Researcher: The target is the ATP-dependent Clp protease adapter protein ClpS from Cyanophyceae: MSTSISTIEKPSVSTVRKIAPRYRVLLHNDDFNSMEYVVEALIETVPSLTAPQAIDIMMQTHNTGIGLVIVCEMEHAEFYCEGLKGKGLTSTIEPEE

The starting antibody Fv, numbered sequentially along each chain, is: VH: EVQLQESGPSLVKPSQTLSLTCSVTGDLSLFFGWSWIRKFPGNKLEYMGYIDFAGETYYHPSLKSRISITRDTSKNQHYLQLSSVTTEDTATYYCANTSKGYWGEGTLVTVSA VL: DIVLTQSPATLSVTPGDSVSLSCRASQSVRNHLHWYQQKSHESPRLLIKYASRRESGIPSRFSGSGSGTDFTLSINSVETEDFGMYFCQQAIGYTSTFGGGTKLEIK

Here is the predicted structure of the unmutated complex.
């Protein structure tokens, strides 16, 4: 009869520092949305953006084809991307690295 | 609140250039351009053109050879010039931002000899 | 050019009636369709933007619906102040167009 000596596996405290993965929310140029519509959609969808920031993003998208909206953790990036798509814009997310 | 006001002559002779000024007051931080629109006798609206905050202009194709929209950002003013007018250009002229629903009072311009 | 066809051209109604005004686009404008009211001697008044978003201060009896090519402005229980012209505007890009208008008048 073995006496159960508790071989309690102590939970080892993992000190692995995990930085939450960050994602880029990207806006892609299209032929249907005016500058005013794009700026309005950015401000409504991403409330932390100021008007000057939204204008800069719109201009980058217009001039180069792709604008960087924000870098944030995955849940917010997905929320913003879906919000922009829901307003008829073309948006994607990608890992920052 | 933003306010728009058109000004200019109410009578223009055929073959001359119609010139109007739009003066804008108020907080313009979320306004990215201005349109000129006219209403003909018979209640038909024509979108004439647009100037954005960077100074780029976009004109209705039927007017492209005759229209010029310019601005003076230090005065918060925008200008319409329409050359070679005929009696068919008789209309009430508005400046506006149509996506935000801001319109001037409009100014009637009659083209008559 | 995108042509907007509004129908009917004139709609005669009694206050209290509910009405629908039609705007049909010659090609898709997605949701980039605005509705304006214009009364005599007044500037146009934005009622509905982007097909269905009622502008601030517009009574709830006004509503917009549709997408693509077929759009409707509905007025539930018309009031005497609602009589006048109604225009749709497509706002894709920067060279916009207006419909020919619907006149809403008292029967």
């Amino acid at each position: 009869m073995s006496t159960s000596i508790s071989t309690i596996e102590k939970p080892s405290v993992s000190t692995v520092r995990k930085i939450a993965p960050r994602y880029r929310v990207l806006l892609h140029n299209d032929d249907f949305n005016s500058m005013e519509y794009v700026v309005e959609a950015l401000i409504e969808t991403v409330p932390s953006l100021t008007a000057p920031q939204a204008i800069d993003i719109m201009m980058q998208t217009h001039n180069t084809g792709i604008g960087l909206v924000i870098v944030c953790e995955m849940e917010h990036a997905e929320f913003y991307c879906e919000g922009l798509k829901g307003k008829g814009l073309t948006s994607t997310i990608e890992p920052e690295e | 609140e933003v306010q728009l006001q058109e000004s200019g002559p109410s009578l223009v002779k055929p073959s001359q250039t119609l010139s109007l000024t739009c003066s804008v007051t108020g907080d313009l931080s979320l306004f990215f351009g201005w349109s000129w629109i006219r209403k003909f006798p018979g209640n038909k609206l024509e979108y004439m053109g647009y100037i954005d905050f960077a100074g780029e202009t976009y004109y209705h194709p039927s007017l492209k050879s005759r229209i010029s929209i310019t601005r003076d950002t230090s005065k918060n003013q925008h200008y319409l010039q329409l050359s070679s007018v005929t009696t068919e250009d008789t209309a009430t002229y508005y400046c506006a931002n149509t996506s935000k629903g801001y319109w001037g009072e409009g100014t009637l311009v009659t083209v008559s000899a | 050019d995108i042509v907007l066809t509004q129908s009917p051209a004139t709609l005669s109604v009694t206050p209290g009636d509910s009405v629908s005004l039609s705007c049909r686009a010659s090609q898709s404008v997605r949701n980039h369709l605005h509705w304006y009211q214009q009364k005599s001697h007044e500037s146009p008044r934005l009622l509905i933007k982007y097909a269905s978003r009622r502008e601030s201060g517009i009574p709830s009896r006004f509503s917009g619906s549709g997408s693509g090519t077929d759009f409707t402005l509905s007025i539930n229980s018309v009031e005497t102040e609602d009589f006048g012209m109604y225009f749709c505007q497509q706002a894709i890009g920067y060279t916009s167009t207006f419909g020919g208008g619907t006149k809403l008048e008292i029967k």

Modeller: All the structures and binding outcomes here are predicted rather than measured.

Researcher: Would light-chain R30G outcompete the starting design for the target?

Modeller: Plausibly not; the predictions have them evenly matched. The arginine rests against target F32 and hydrogen-bonds to the backbone of target G88. Glycine makes no lasting contact, so those interactions seem dispensable. The start remains the working design.

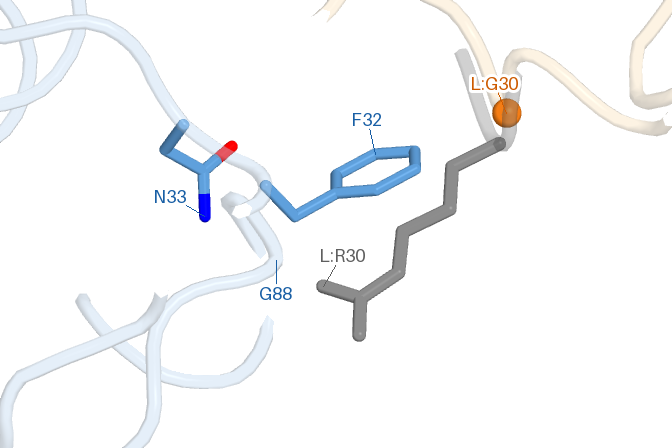
Light-chain R30G near target F32, N33 and G88, with the old side chain gray, the new one orange and target residues blue. In every panel, a dashed line is a polar contact in that particular model; the text counts only contacts that most of the models share.

Researcher: Could heavy-chain F32I cost the binder some of its grip?

Modeller: No, the predicted grip stays as before, so phenylalanine remains. Its ring meets target E36, V39 and I55, while isoleucine gives up V39 and reaches M35 and M58. Light-chain contacts with target F32 and N33 disappear, perhaps offsetting any gain.

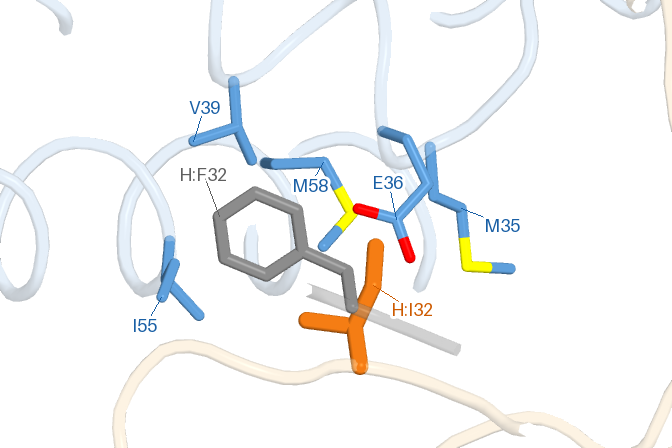
Heavy-chain F32I among target M35, E36, V39, I55 and M58.

Researcher: Where does heavy-chain F32K+Y50R stand relative to the working design?

Modeller: Far behind in predicted binding. The phenylalanine lies on a largely hydrophobic patch and the tyrosine grazes target E36, but the mutant cannot be placed reliably. Burying a charge in that patch may be costly, though neither mutation can be blamed separately.

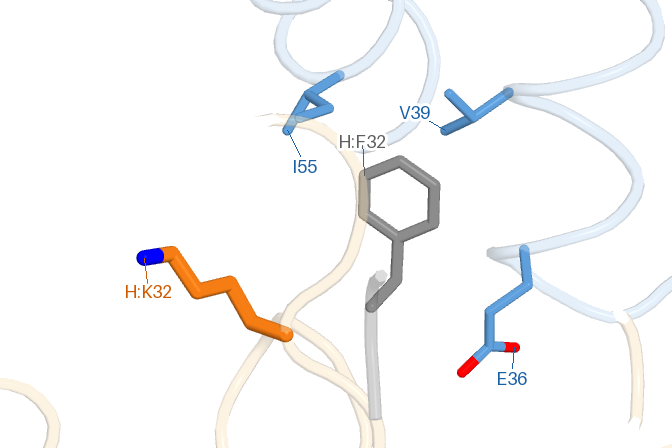
Heavy-chain F32K with target E36, V39 and I55.

Researcher: Would light-chain H32M outcompete the working design?

Modeller: No, it is predicted to lose heavily. Histidine hydrogen-bonds to target N33 and leans on Y37, whereas methionine yields no dependable bound structure. This site probably needs a ring with polar atoms, which a flexible, nonpolar side chain cannot imitate.

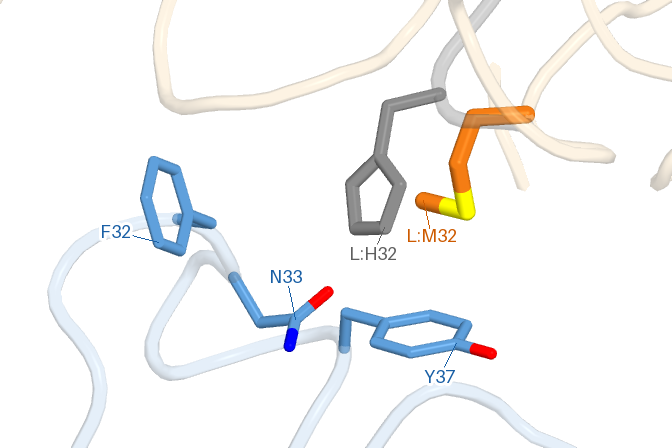
Light-chain H32M beside target F32, N33 and Y37.

Researcher: Could heavy-chain N97Y loosen the grip?

Modeller: No, the modelled grip is about the same. Both residues hydrogen-bond to target E36, and tyrosine's added packing against it brings no evident benefit. Asparagine stays.

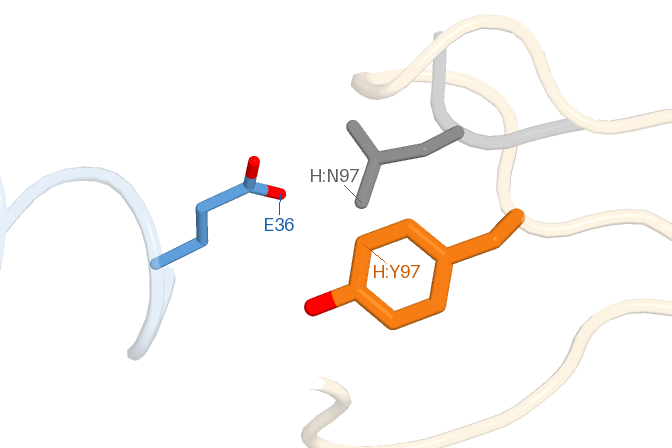
Heavy-chain N97Y next to target E36.

Researcher: Where does light-chain Y94N stand?

Modeller: Ahead in predicted binding, and it becomes the working design. Tyrosine presses against target M35, while asparagine only brushes S34 and M35. Reduced contact does not itself explain the gain, though the bulky ring may have been an awkward fit.

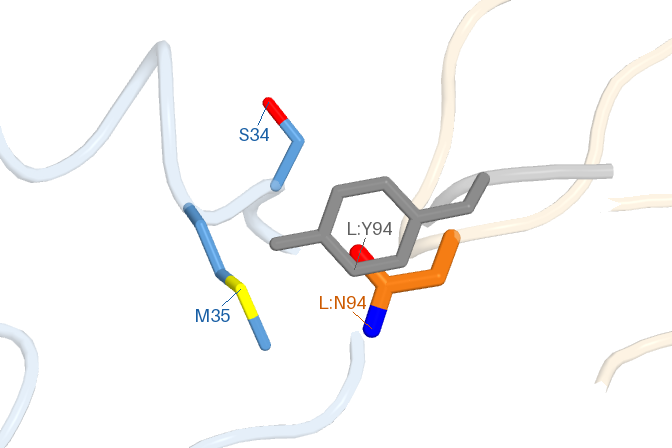
Light-chain Y94N beside target S34 and M35.

Researcher: Would adding heavy-chain F32L outcompete that design?

Modeller: Yes, it is predicted to, and the mutation is kept. Phenylalanine here touches target E36, V39, I55 and M58, and leucine exchanges V39 for M35. Its branched hydrocarbon may nestle better between the methionines. Isoleucine reached the same residues without benefit, so exact shape may matter, although that comparison preceded light-chain Y94N.

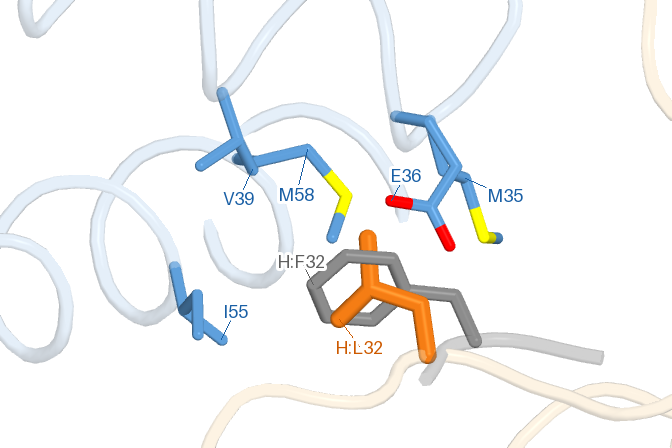
Heavy-chain F32L among target M35, E36, V39, I55 and M58.

Researcher: Could light-chain R30Y+N31Y cost some grip?

Modeller: Yes, the predicted grip loosens greatly. Position 30 still lies against target F32, and position 31 still skims Y37, now also G86 and K87. Heavy-chain Y50 gains a hydrogen bond to target E36. However, light-chain H32 leaves target F32, and target M35 loses both its packing with heavy-chain D52 and a backbone hydrogen bond that light-chain N94 makes in the working design. The rings together may shift how the binder sits.

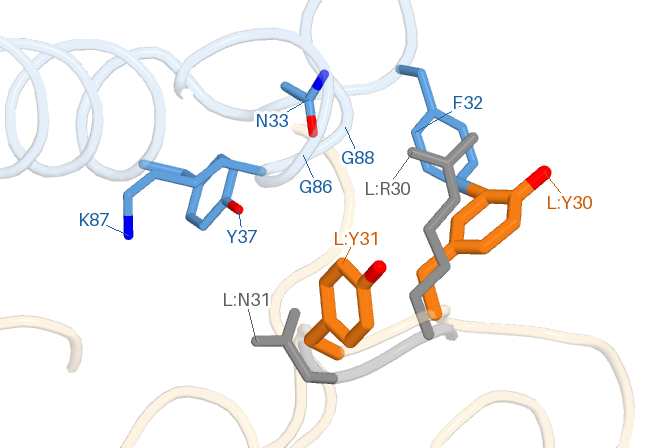
Light-chain R30Y+N31Y near target F32, N33, Y37, G86, K87 and G88.

Researcher: Where does heavy-chain S99Q + light-chain N94G stand?

Modeller: Behind the working design, by prediction. Glutamine retains serine's packing against target E36 but not its hydrogen bond, and glycine forfeits asparagine's bond to the target M35 backbone. The salt bridge from heavy-chain K100 to target E36 also goes. These polar losses plausibly matter, but either mutation could be responsible.

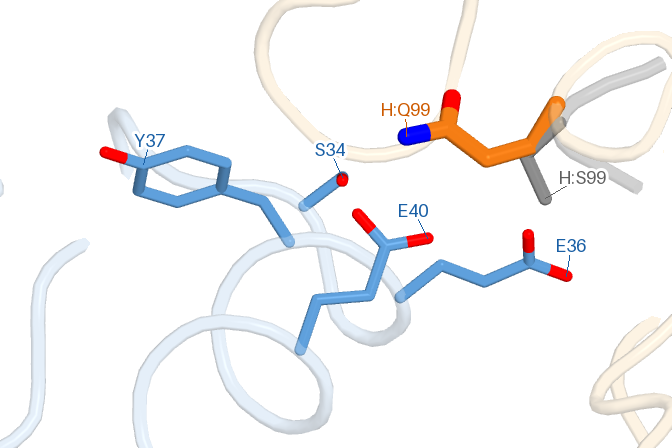
Heavy-chain S99Q with target S34, E36, Y37 and E40.

Researcher: Would light-chain N31L outcompete the working design?

Modeller: No, it is expected to lose by a wide margin. Asparagine only grazes target Y37, and leucine has no consistent partner. Farther away, heavy-chain L32 and K100 and light-chain H32 lose contact with target M58, E36 and F32, respectively. The small polar residue may help position its loop, which would also fit the double-tyrosine result.

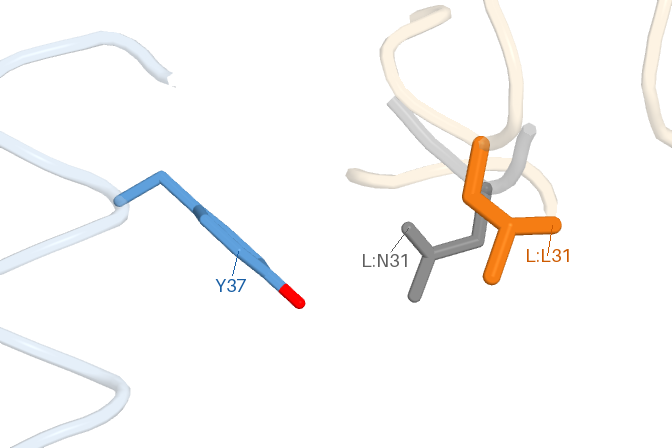
Light-chain N31L near target Y37.

Researcher: Could light-chain I92V weaken the binder's hold?

Modeller: No, the predicted hold tightens, and valine joins the working design. Both side chains sit against target F32, so the contacts leave the gain unexplained. Trimming one carbon may let the loop settle more comfortably against that ring.

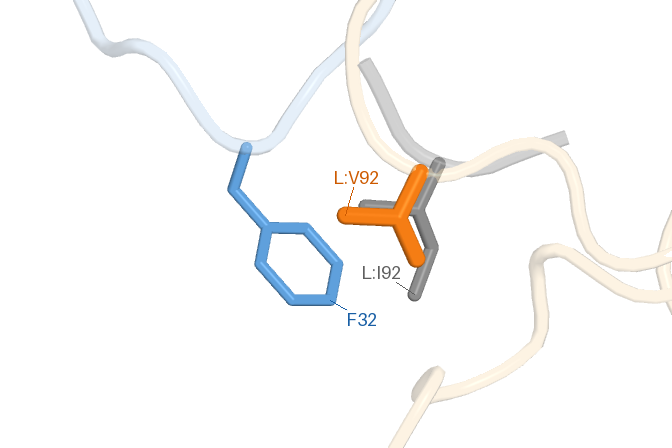
Light-chain I92V against target F32.

Researcher: Where does heavy-chain F53L+S99N stand?

Modeller: Ahead in computed binding, so both mutations carry forward. Phenylalanine touches target I55 and M59, and leucine just M59, while asparagine rests against E36 as serine does. Target E40 gains packing from light-chain Y50 and loses a salt bridge with light-chain R53. Leucine is a natural partner for methionine, but the credit cannot be divided between the mutations.

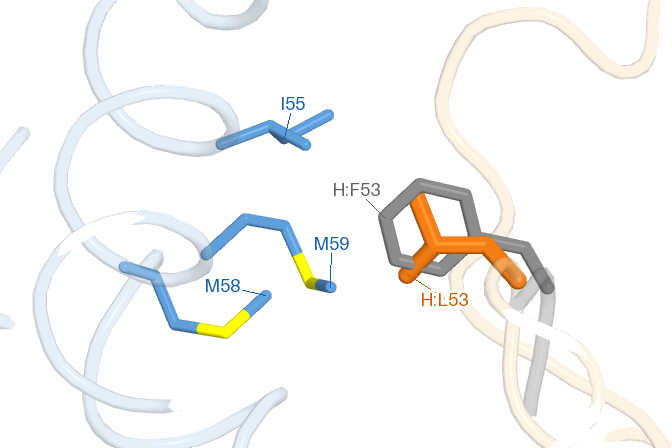
Heavy-chain F53L beside target I55, M58 and M59.

Researcher: Would heavy-chain E56D outcompete this new working design?

Modeller: Plausibly not; they are predicted to be about level, and glutamate stays. It hydrogen-bonds to target H62, which the shorter aspartate scarcely reaches. That bond appears to contribute little.

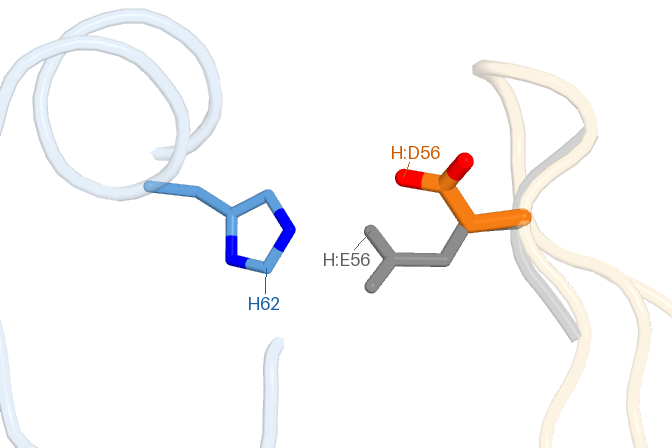
Heavy-chain E56D near target H62.

Researcher: Could heavy-chain G33R cost some grip?

Modeller: No, the computed grip holds steady, and the mutation is not adopted. Glycine hardly meets target E36, whereas arginine lies against it. A positive charge suits that acidic neighbor, but any benefit may be cancelled as heavy-chain K100 loses its salt bridge there and heavy-chain L32 leaves target M35 and M58.

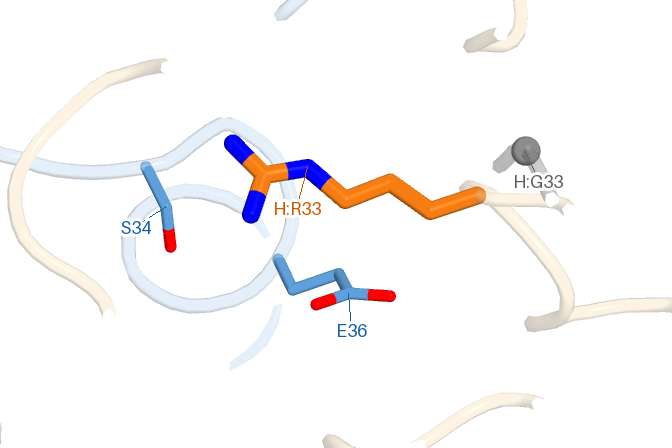
Heavy-chain G33R beside target S34 and E36.

Researcher: Where does light-chain G93D stand?

Modeller: Far behind in the predictions. Glycine forms a backbone-to-backbone hydrogen bond with target F32, while aspartate merely brushes F32 and S34. Light-chain R30 also switches from target F32 and G88 to N33. Having no side chain probably lets the backbones approach closely enough to bond.

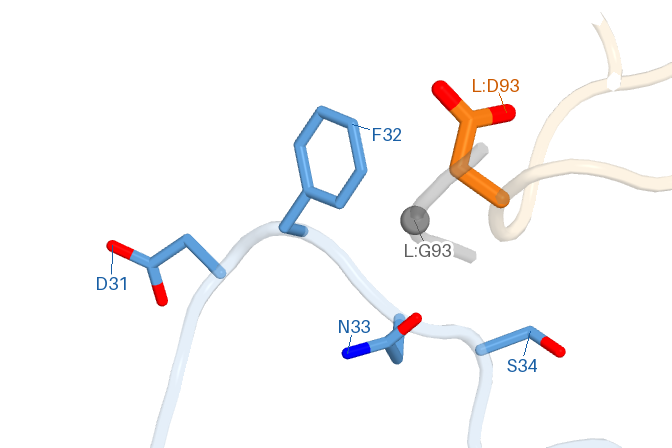
Light-chain G93D along target D31, F32, N33 and S34.

Researcher: Would heavy-chain G33D outcompete the working design?

Modeller: No, its predicted binding is much weaker. Where glycine makes only glancing contact, aspartate puts a negative charge beside target E36. Light-chain N94 loses its hold on target M35, and heavy-chain L32 leaves target M58. Since the larger arginine is tolerated, repulsion is a likelier cause than crowding.

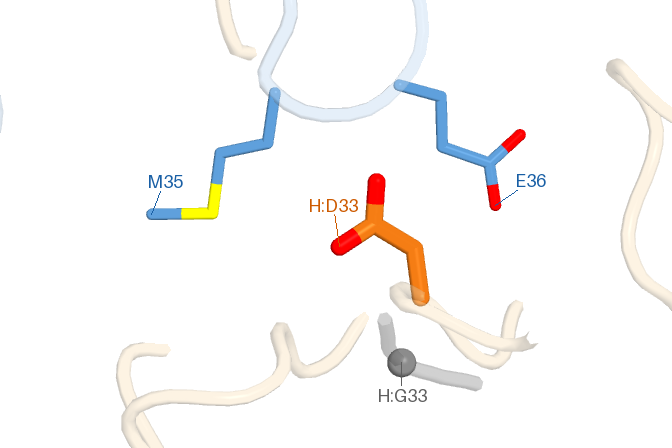
Heavy-chain G33D beside target M35 and E36.

Researcher: Could light-chain V92F loosen the grip?

Modeller: Yes, the modelled grip loosens sharply. Phenylalanine touches target F32 as valine does, but light-chain R30 loses target F32 and G88, and heavy-chain K100 loses target E36. New heavy-chain contacts with target P52, E36 and E40 do not compensate. With valine ahead of isoleucine too, bulk here seems to disturb the fit.

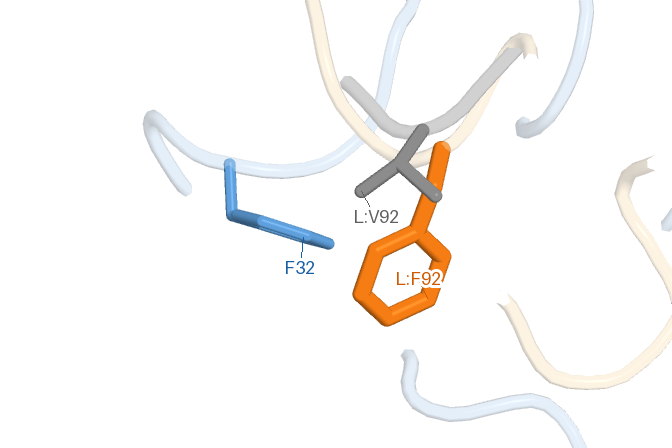
Light-chain V92F at target F32, with the old binder laid onto the new pose.

Researcher: Which design is best overall?

Modeller: The one carrying heavy-chain F32L+F53L+S99N and light-chain I92V+Y94N. It is predicted to bind far better than the start, with a confidently modelled interface.

Its sequence is: VH: EVQLQESGPSLVKPSQTLSLTCSVTGDLSLFLGWSWIRKFPGNKLEYMGYIDLAGETYYHPSLKSRISITRDTSKNQHYLQLSSVTTEDTATYYCANTNKGYWGEGTLVTVSA VL: DIVLTQSPATLSVTPGDSVSLSCRASQSVRNHLHWYQQKSHESPRLLIKYASRRESGIPSRFSGSGSGTDFTLSINSVETEDFGMYFCQQAVGNTSTFGGGTKLEIK

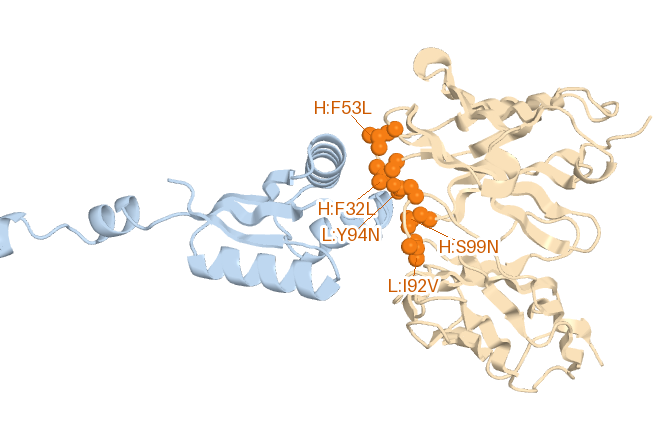
The whole final complex, with the target pale blue, the binder pale orange and side chains that differ from the start as orange spheres.

Researcher: What does this target want from a binder?

Modeller: The predictions favor moderately sized aliphatic side chains on the target's helical patch of M35, V39, I55, M58 and M59: leucine at heavy-chain 32, and at heavy-chain 53 when paired with S99N.

Around target F32, N33 and Y37, they favor a close fit from the light chain, with compact valine at 92, glycine at 93 for the backbone bond, and histidine at 32 for both packing and hydrogen bonding. Asparagine suits light-chain 94, where it bonds to the target M35 backbone, and light-chain 31, despite its minimal contact.

The target's acidic residues take polar or positive partners. Target E36 meets heavy-chain N97, N99 and K100, while target E40 and E44 pair with light-chain K49 and R53, though no mutation directly tests those charged binder residues.

The predictions argue against an acid at heavy-chain 33 or light-chain 93, a large ring at light-chain 92, and hydrophobic replacements at light-chain 31 or 32. Extra contact alone is no guarantee, as every predicted gain involves making a bulky side chain smaller.